Mutating a two-helix minibinder against a MerR family regulator

The target, a MerR family transcriptional regulator from Oxalobacteraceae: MNTDTTQWIILDDSSVCSAQHLIDVSGLSHAELERLIEAGTIVPVEQNAPPVTFSLRYVAIASTARRLRDDFELDVNGMVLALTLLRRIDEMEEQLAAARAQLGQITGTQA

The starting binder, a minibinder of 73 residues: MEEIEEIKEEITAEAREIFIEEVIEIEELAFEFANKAKTPEKRRRIAEIGNEFLEIVKEIVEEQIEEIEEAAQ

The predicted pose of the binder on its target:
Amino acid sequence: MNTDTTQWIILDDSSVCSAQHLIDVSGLSHAELERLIEAGTIVPVEQNAPPVTFSLRYVAIASTARRLRDDFELDVNGMVLALTLLRRIDEMEEQLAAARAQLGQITGTQA
Amino acid sequence: MEEIEEIKEEITAEAREIFIEEVIEIEELAFEFANKAKTPEKRRRIAEIGNEFLEIVKEIVEEQIEEIEEAAQ
């Protein structure tokens, strides 16, 4: 009984936003966003086709990176690291969830 | 059946391997970025981020292992 429709609207990777929206919601400066794009850390949907848009999944990522920037007084180099590590943690959590699902499948209805 | 305990041990071992691999990658990335830092202060900030993420990874994996151990009891 999940609200997958709401989750699809909010977490759908095919949904896009403008650079201004990303800046407004995340708290990054325009200059910071530009440098993160140049570093390849934030990737536009279509780099050579204005207007430049971004997957909505970057809103949460950029907001977290801004918070880490503020907490640790990071420059762009540090923000690139933080964003890289956030992505790796997401990937690690997916691997762990897959391992746990294997156990749940075998043990049945343990909850 | 005792197969459940073997499966729990195997999946716990897999989780520990995932943890070890992630620790290594975080340390390598933090070292790489620290080498690019232009000042000792910036290098220190990079190390702090690396350590913060290592703690996050440790907490996540410890919680997952606890849930694995509890899942079939």

The site is mostly helical. At one end, target F72 and a loop bearing E73, L74 and D75 meet the start of the binder's second helix. In the middle, target L81, L85, I89 and M92 form a hydrophobic strip, flanked by R88, that both binder helices cover. At the far end, target R100, L103 and I106 meet the binder's termini.

All the structures and effects we discuss are model predictions, untested by experiment. Each round mutates the best design so far, which we call the parent.

1. Variant K42→R/I56→S has lower predicted affinity than the parent. Arginine keeps the salt bridge to target D75, though it no longer nestles against that residue. Serine gives up isoleucine's contact with target I89, and binder Q64 loses its packing against target R100. A small polar group probably covers the hydrophobic strip poorly, but either mutation could contribute.

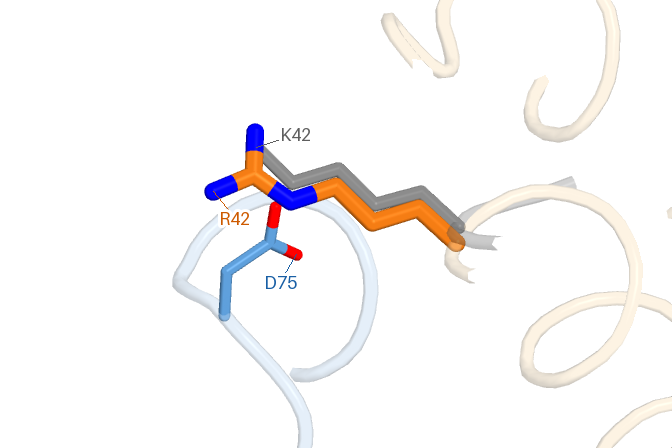
K42→R beside target D75, with the old side chain in gray, the new one in orange and target residues in blue. Here and below, any dashes link polar atoms that lie close in one sampled model; the text goes by what most predictions agree on, which may be fewer bonds.

2. Predicted affinity for the A37→I/I56→V variant drops sharply. The model cannot place this binder reliably, so we have no new contacts to read. In the parent, loop residue A37 only grazes target N77, while I56 rests on target I89. A branched side chain may crowd the loop, or valine may fall short of the strip.

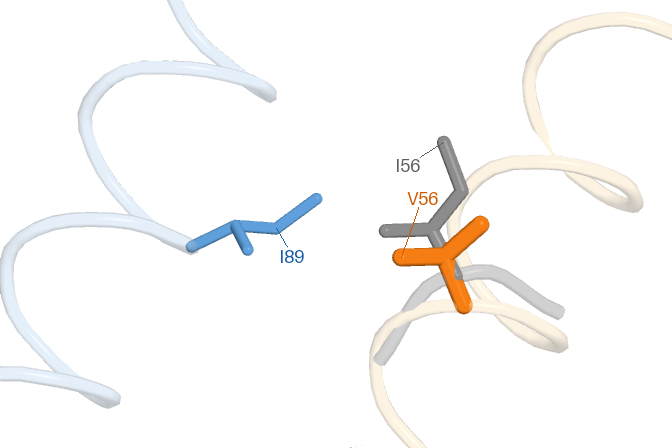
I56→V beside target I89.

3. Modelled affinity after I26→M/L29→T stands far below the parent's. Methionine extends from target L85 to R88 and I89, while threonine loses leucine's light touch on L85 and R88. Meanwhile, binder E22, I49 and I56 lose packing against target R88, L81 and I89, respectively. The extra reach at 26 may come at the expense of its neighbours' fit.

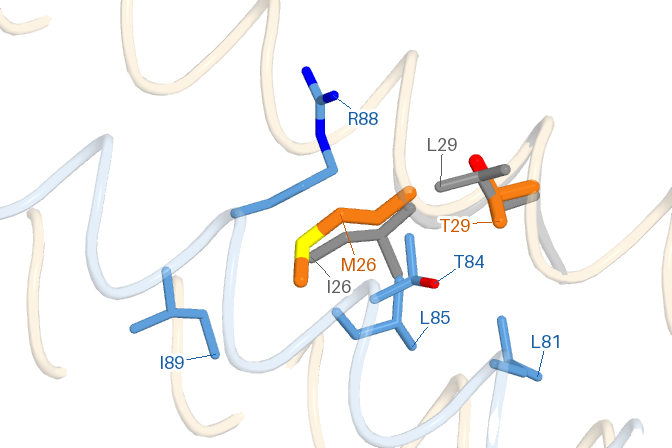
I26→M and L29→T near target L81, T84, L85, R88 and I89.

4. Variant I49→Q/F53→M is predicted to bind much more weakly, and no dependable complex emerges. In the parent, I49 sits among target F72, L74 and L81, and F53 spans target L68, L85, L86 and I89. Putting a polar amide into one greasy pocket while taking a ring out of the next plausibly undermines the core.

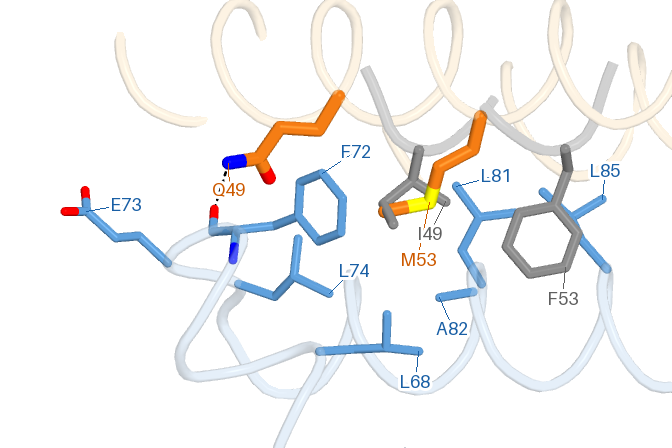
I49→Q and F53→M among target L68, F72, L74, L81 and L85.

5. Computed affinity for the I46→M/E67→Q variant falls steeply. Methionine keeps target L81 and adds G78, but binder F33 loses its backbone hydrogen bond to target N77. At the other end, glutamine trades the salt bridge with target R100 for a hydrogen bond and packing. These modest changes do not clearly explain so large a loss.

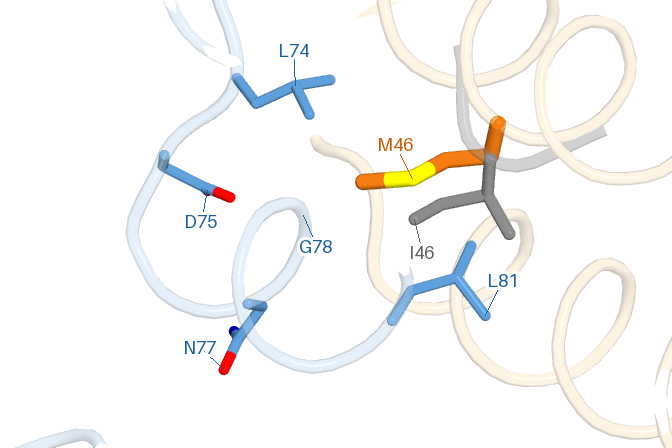
I46→M near target N77, G78 and L81.

6. After L29→W/E67→Y, expected affinity lies far beneath the parent's, and the binder's placement is uncertain. L29 only brushes target L81, T84, L85 and R88, but that need not mean there is room for tryptophan. Tyrosine also removes the charge that pairs with target R100.

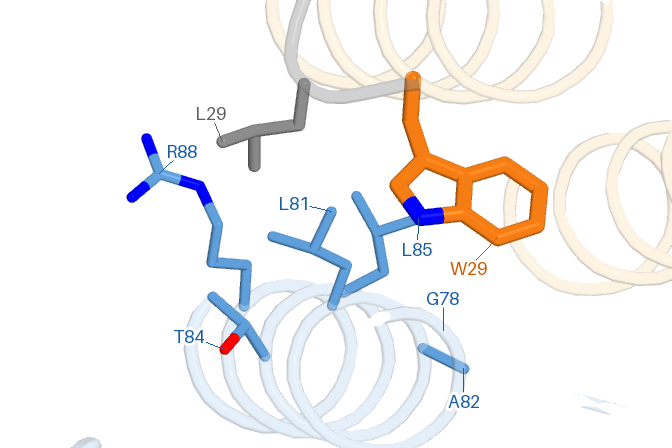
L29→W near target L81, T84, L85 and R88.

7. Variant F33→M/A72→N shows much lower predicted affinity, again without a trustworthy structure. The parent's F33 lies against target N77, V80 and L81, a surface that methionine may cover less well than a flat ring. Binder A72, near the C terminus, touches target T107, and asparagine there could also be responsible.

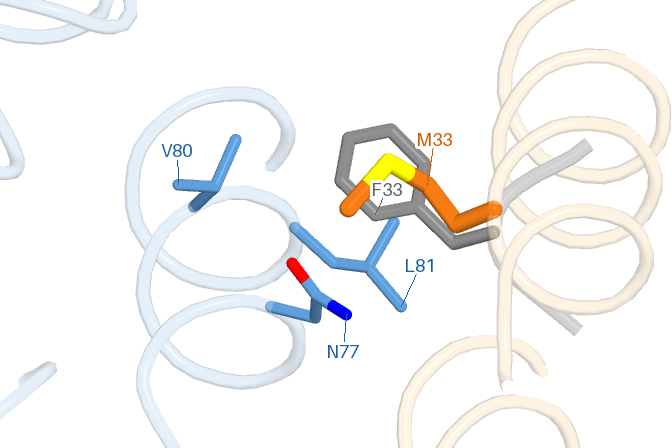
F33→M beside target N77, V80 and L81.

8. Predicted affinity for the A30→D/I56→M variant stays about the same. Aspartate, like alanine, only skims target L81, and methionine preserves the contact with target I89. Set beside serine and valine, this suggests that position 56 accepts a hydrophobic side chain of sufficient length. We keep the parent.

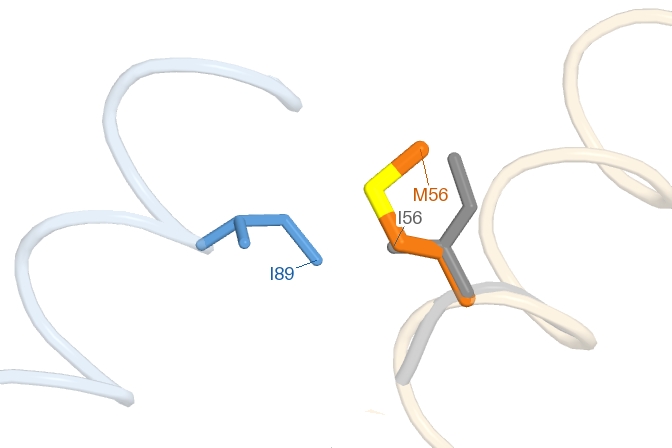
I56→M beside target I89.

9. Modelled affinity after K42→Q/I49→L stands above the parent's. Glutamine gives up the salt bridge with target D75, but hydrogen-bonds to the backbone of E73 and D75 and lies against L74 and D75. Leucine keeps target F72 and L81 and exchanges L74 for A82. Binder R45, I46 and Q64 each shed an interaction. A closer fit around the target loop may outweigh those losses, though we cannot divide the credit. This variant becomes the parent.

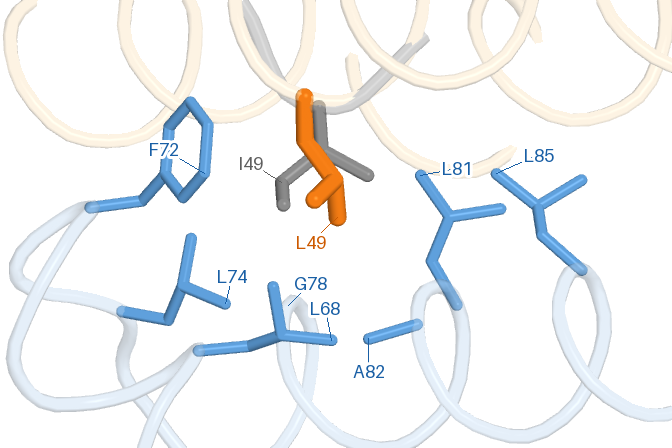
I49→L among target F72, L74, L81 and A82.

10. Variant F33→L/A72→N has far lower computed affinity than the new parent, and the model finds no convincing arrangement. Leucine is hydrophobic but, like methionine, lacks the ring that covers target V80 and L81. It is tempting to blame position 33, yet both variants also carry asparagine at binder position 72, now only marginally in contact with target T107.

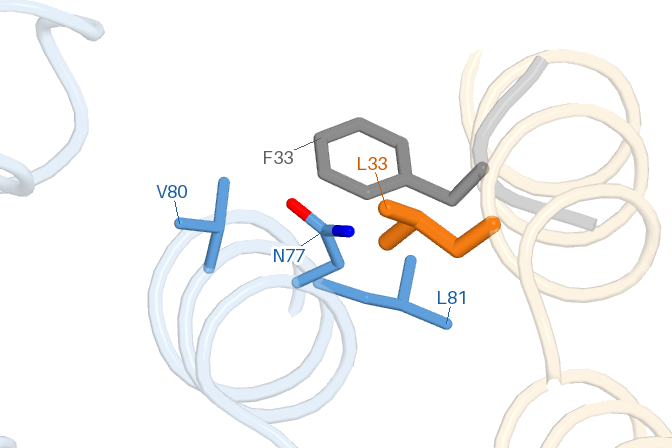
F33→L beside target N77, V80 and L81.

11. Predicted affinity for the E22→T/R45→N variant goes up. Threonine keeps target M92 but lets go of R88. Asparagine surrenders the salt bridge with target E73, retains the hydrogen bond to its backbone, and adds one to the backbone of F72. Binder L49 now reaches target L74, and binder A72 settles against target T107. A short amide may suit this exposed backbone better than a long charged chain, although threonine could share the credit. We carry both mutations forward.

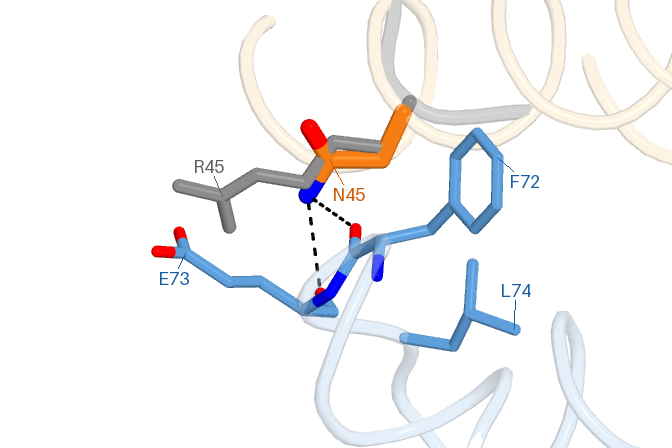
R45→N beside target F72, E73 and L74.

12. After E25→D/Q64→E, expected affinity is roughly level with the parent's. Aspartate maintains the salt bridge to target R88, which binder T22 now also contacts. Glutamate turns a hydrogen bond with target R100 into a salt bridge, while binder I68 loses touch with that arginine. The added charge pair brings no evident gain, perhaps because water competes for it, and the parent stays.

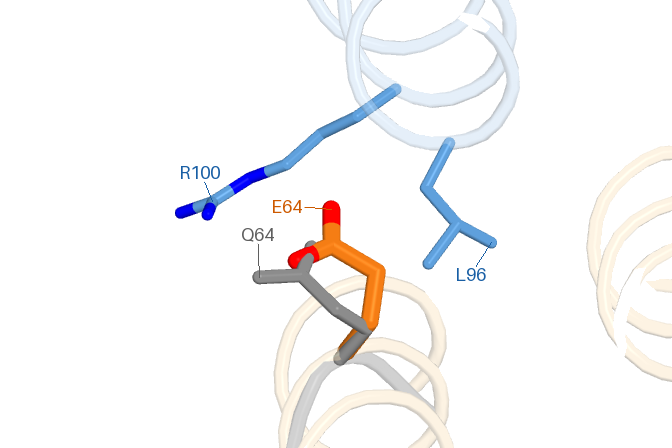
Q64→E beside target L96 and R100.

13. Variant Q42→K/Q64→E is similar to the parent in predicted affinity. Lysine restores the salt bridge to target D75 at the cost of glutamine's backbone hydrogen bonds. This time E64 lies against target L96 and R100 without forming a salt bridge. Glutamine at 42 therefore looks dispensable in this background, which cautions us against crediting it alone for round 9. Neither mutation is kept.

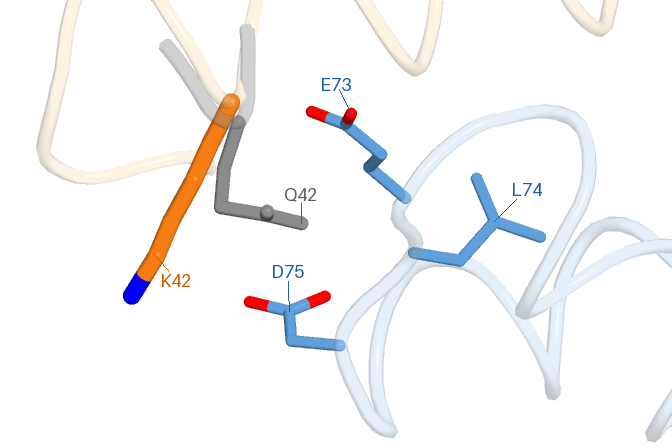
Q42→K beside target E73, L74 and D75.

14. Computed affinity for the I11→E/E52→K variant hardly moves. Glutamate still contacts target A99 and L103, adds R100, and hydrogen-bonds to the backbone of Q102 and L103, while binder Q64 and E67 rearrange their contacts with R100. Position 52 touches target F72 with either charge, presumably through the side chain's hydrocarbon stem. The parent remains in place.

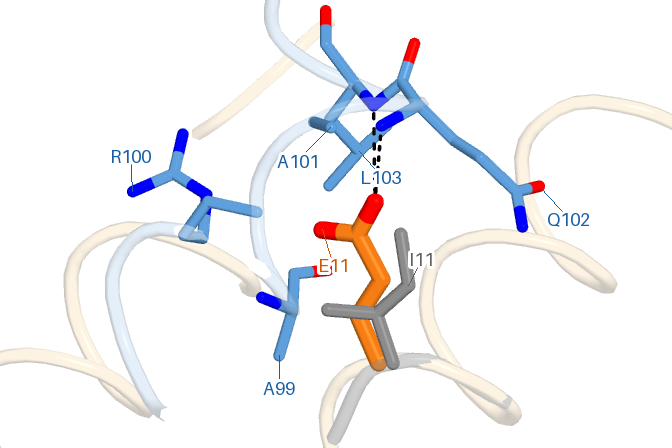
I11→E near target A99, R100, Q102 and L103.

15. Modelled affinity after E6→K/E48→R is on a par with the parent's. Position 6 makes no lasting contact with the target in either form, and arginine at 48 leans on target F72 as glutamate does. Charge seems to matter little along this edge of the ring, and we keep the parent.

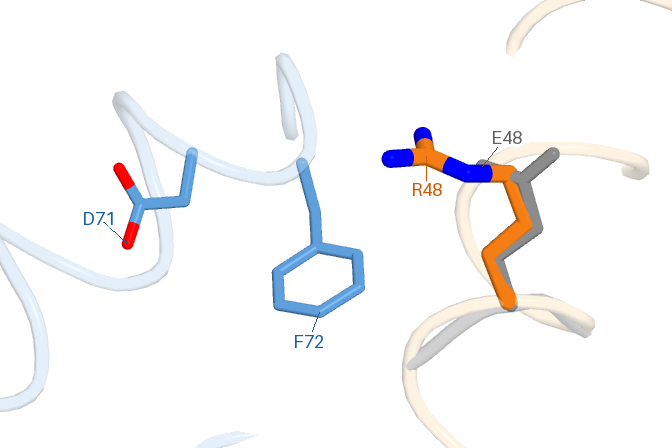
E48→R beside target D71 and F72.

16. Variant L49→Y/E52→Y comes out far below the parent in predicted affinity. Tyrosine at 49 retains leucine's partners and adds target L68, and tyrosine at 52 still meets target F72. However, binder N45 and E48 both lose their packing against F72. The bulky rings may crowd this corner, or a hydroxyl may sit badly in the hydrophobic pocket.

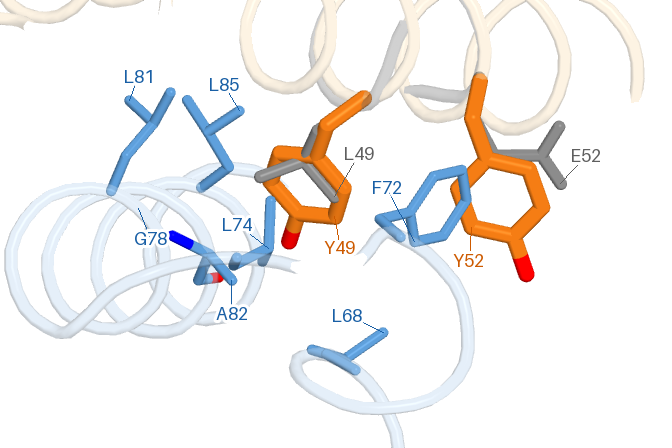
L49→Y and E52→Y near target L68, F72, L74, L81 and A82.

17. Predicted affinity for the I7→F/I60→T variant is essentially unchanged. Phenylalanine spreads from target I106 onto Q102 and L103, as binder I11 withdraws from L103. Threonine holds target M92 but drops E93, and binder V61 loses M92. Gains and losses may cancel, or both sites may simply be tolerant. The parent stands.

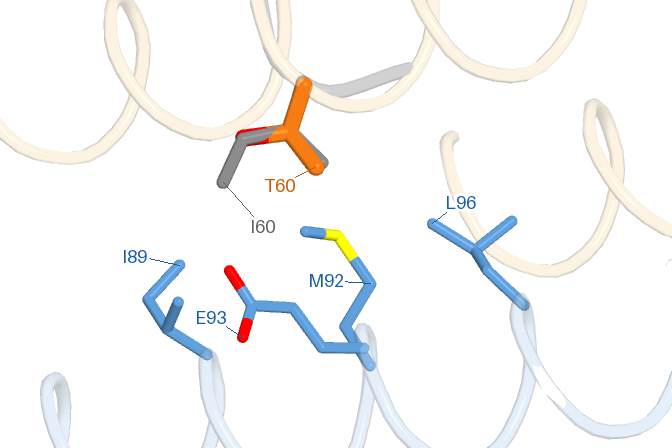
I60→T near target M92 and E93.

18. After K36→N/E63→G, expected affinity sits about level with the parent's. Asparagine loses lysine's faint contact with target N77, and position 63 has no persistent partner before or after. Binder F33's backbone hydrogen bond to N77 also disappears, so its loss alone is unlikely to explain round 5. We keep neither mutation.

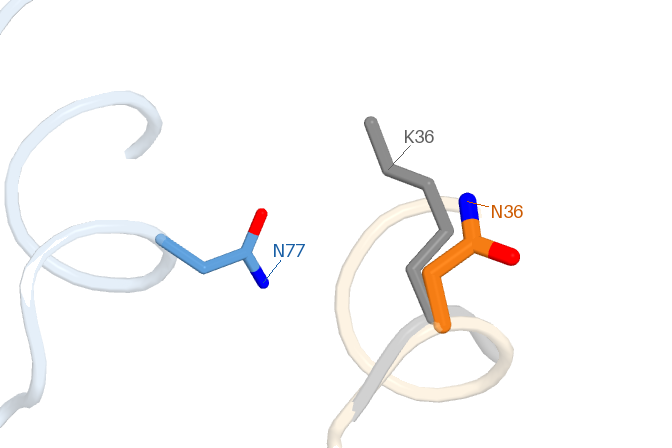
K36→N near target N77.

19. Variant K36→M/E67→G has much the same predicted affinity as the parent and does not replace it. Methionine grazes target N77 just as lysine does. Glycine abandons the salt bridge with target R100 and nearly all contact with it, at no apparent cost. That points toward I46→M and L29→W as the trouble in rounds 5 and 6, although those rounds use an earlier parent.

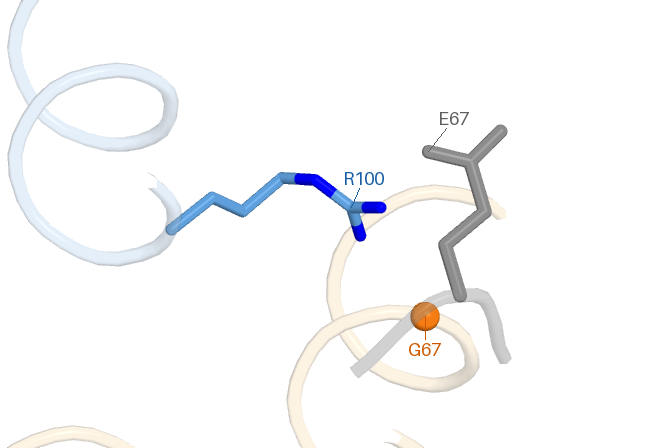
E67→G near target R100.

The best design overall comes from round 11 and carries E22→T/K42→Q/R45→N/I49→L. Its interface is modelled with confidence, and its predicted affinity exceeds that of the starting binder.

Its sequence is: MEEIEEIKEEITAEAREIFIETVIEIEELAFEFANKAKTPEQRRNIAELGNEFLEIVKEIVEEQIEEIEEAAQ

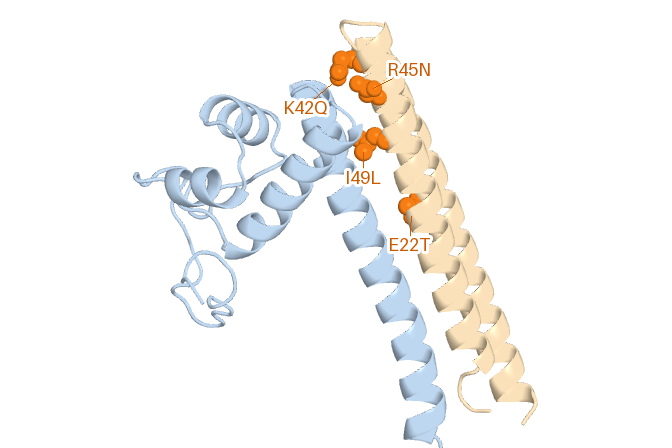
The final complex, with the target in pale blue, the binder in pale orange and the side chains that differ from the start as orange spheres.

So what does this target want? Since the mutations come in pairs, our assignments remain inferences. The predictions favor a well-fitted hydrophobic core: leucine at binder position 49 among target F72, L74, L81 and A82, phenylalanines at 33 and 53 over the V80 to I89 stretch, and isoleucine or methionine at 56 against target I89. They also favor keeping the binder's aliphatic I26, L29 and I46.

At the target's F72 to D75 loop, the favored design uses neutral amides at binder positions 42 and 45 to hydrogen-bond with the backbone, though lysine also serves at 42. Threonine at 22 suffices against target M92. Individual salt bridges appear to count for little, and binder positions 7, 11, 48, 60, 64 and 67 tolerate some quite different side chains.

The predictions argue against small or polar residues in the core, oversized rings at 29 or 49, and extra reach that costs neighbours their contacts. Binder A37 and A72 are also safest left alone, since every variant that changes either is predicted to bind far more weakly.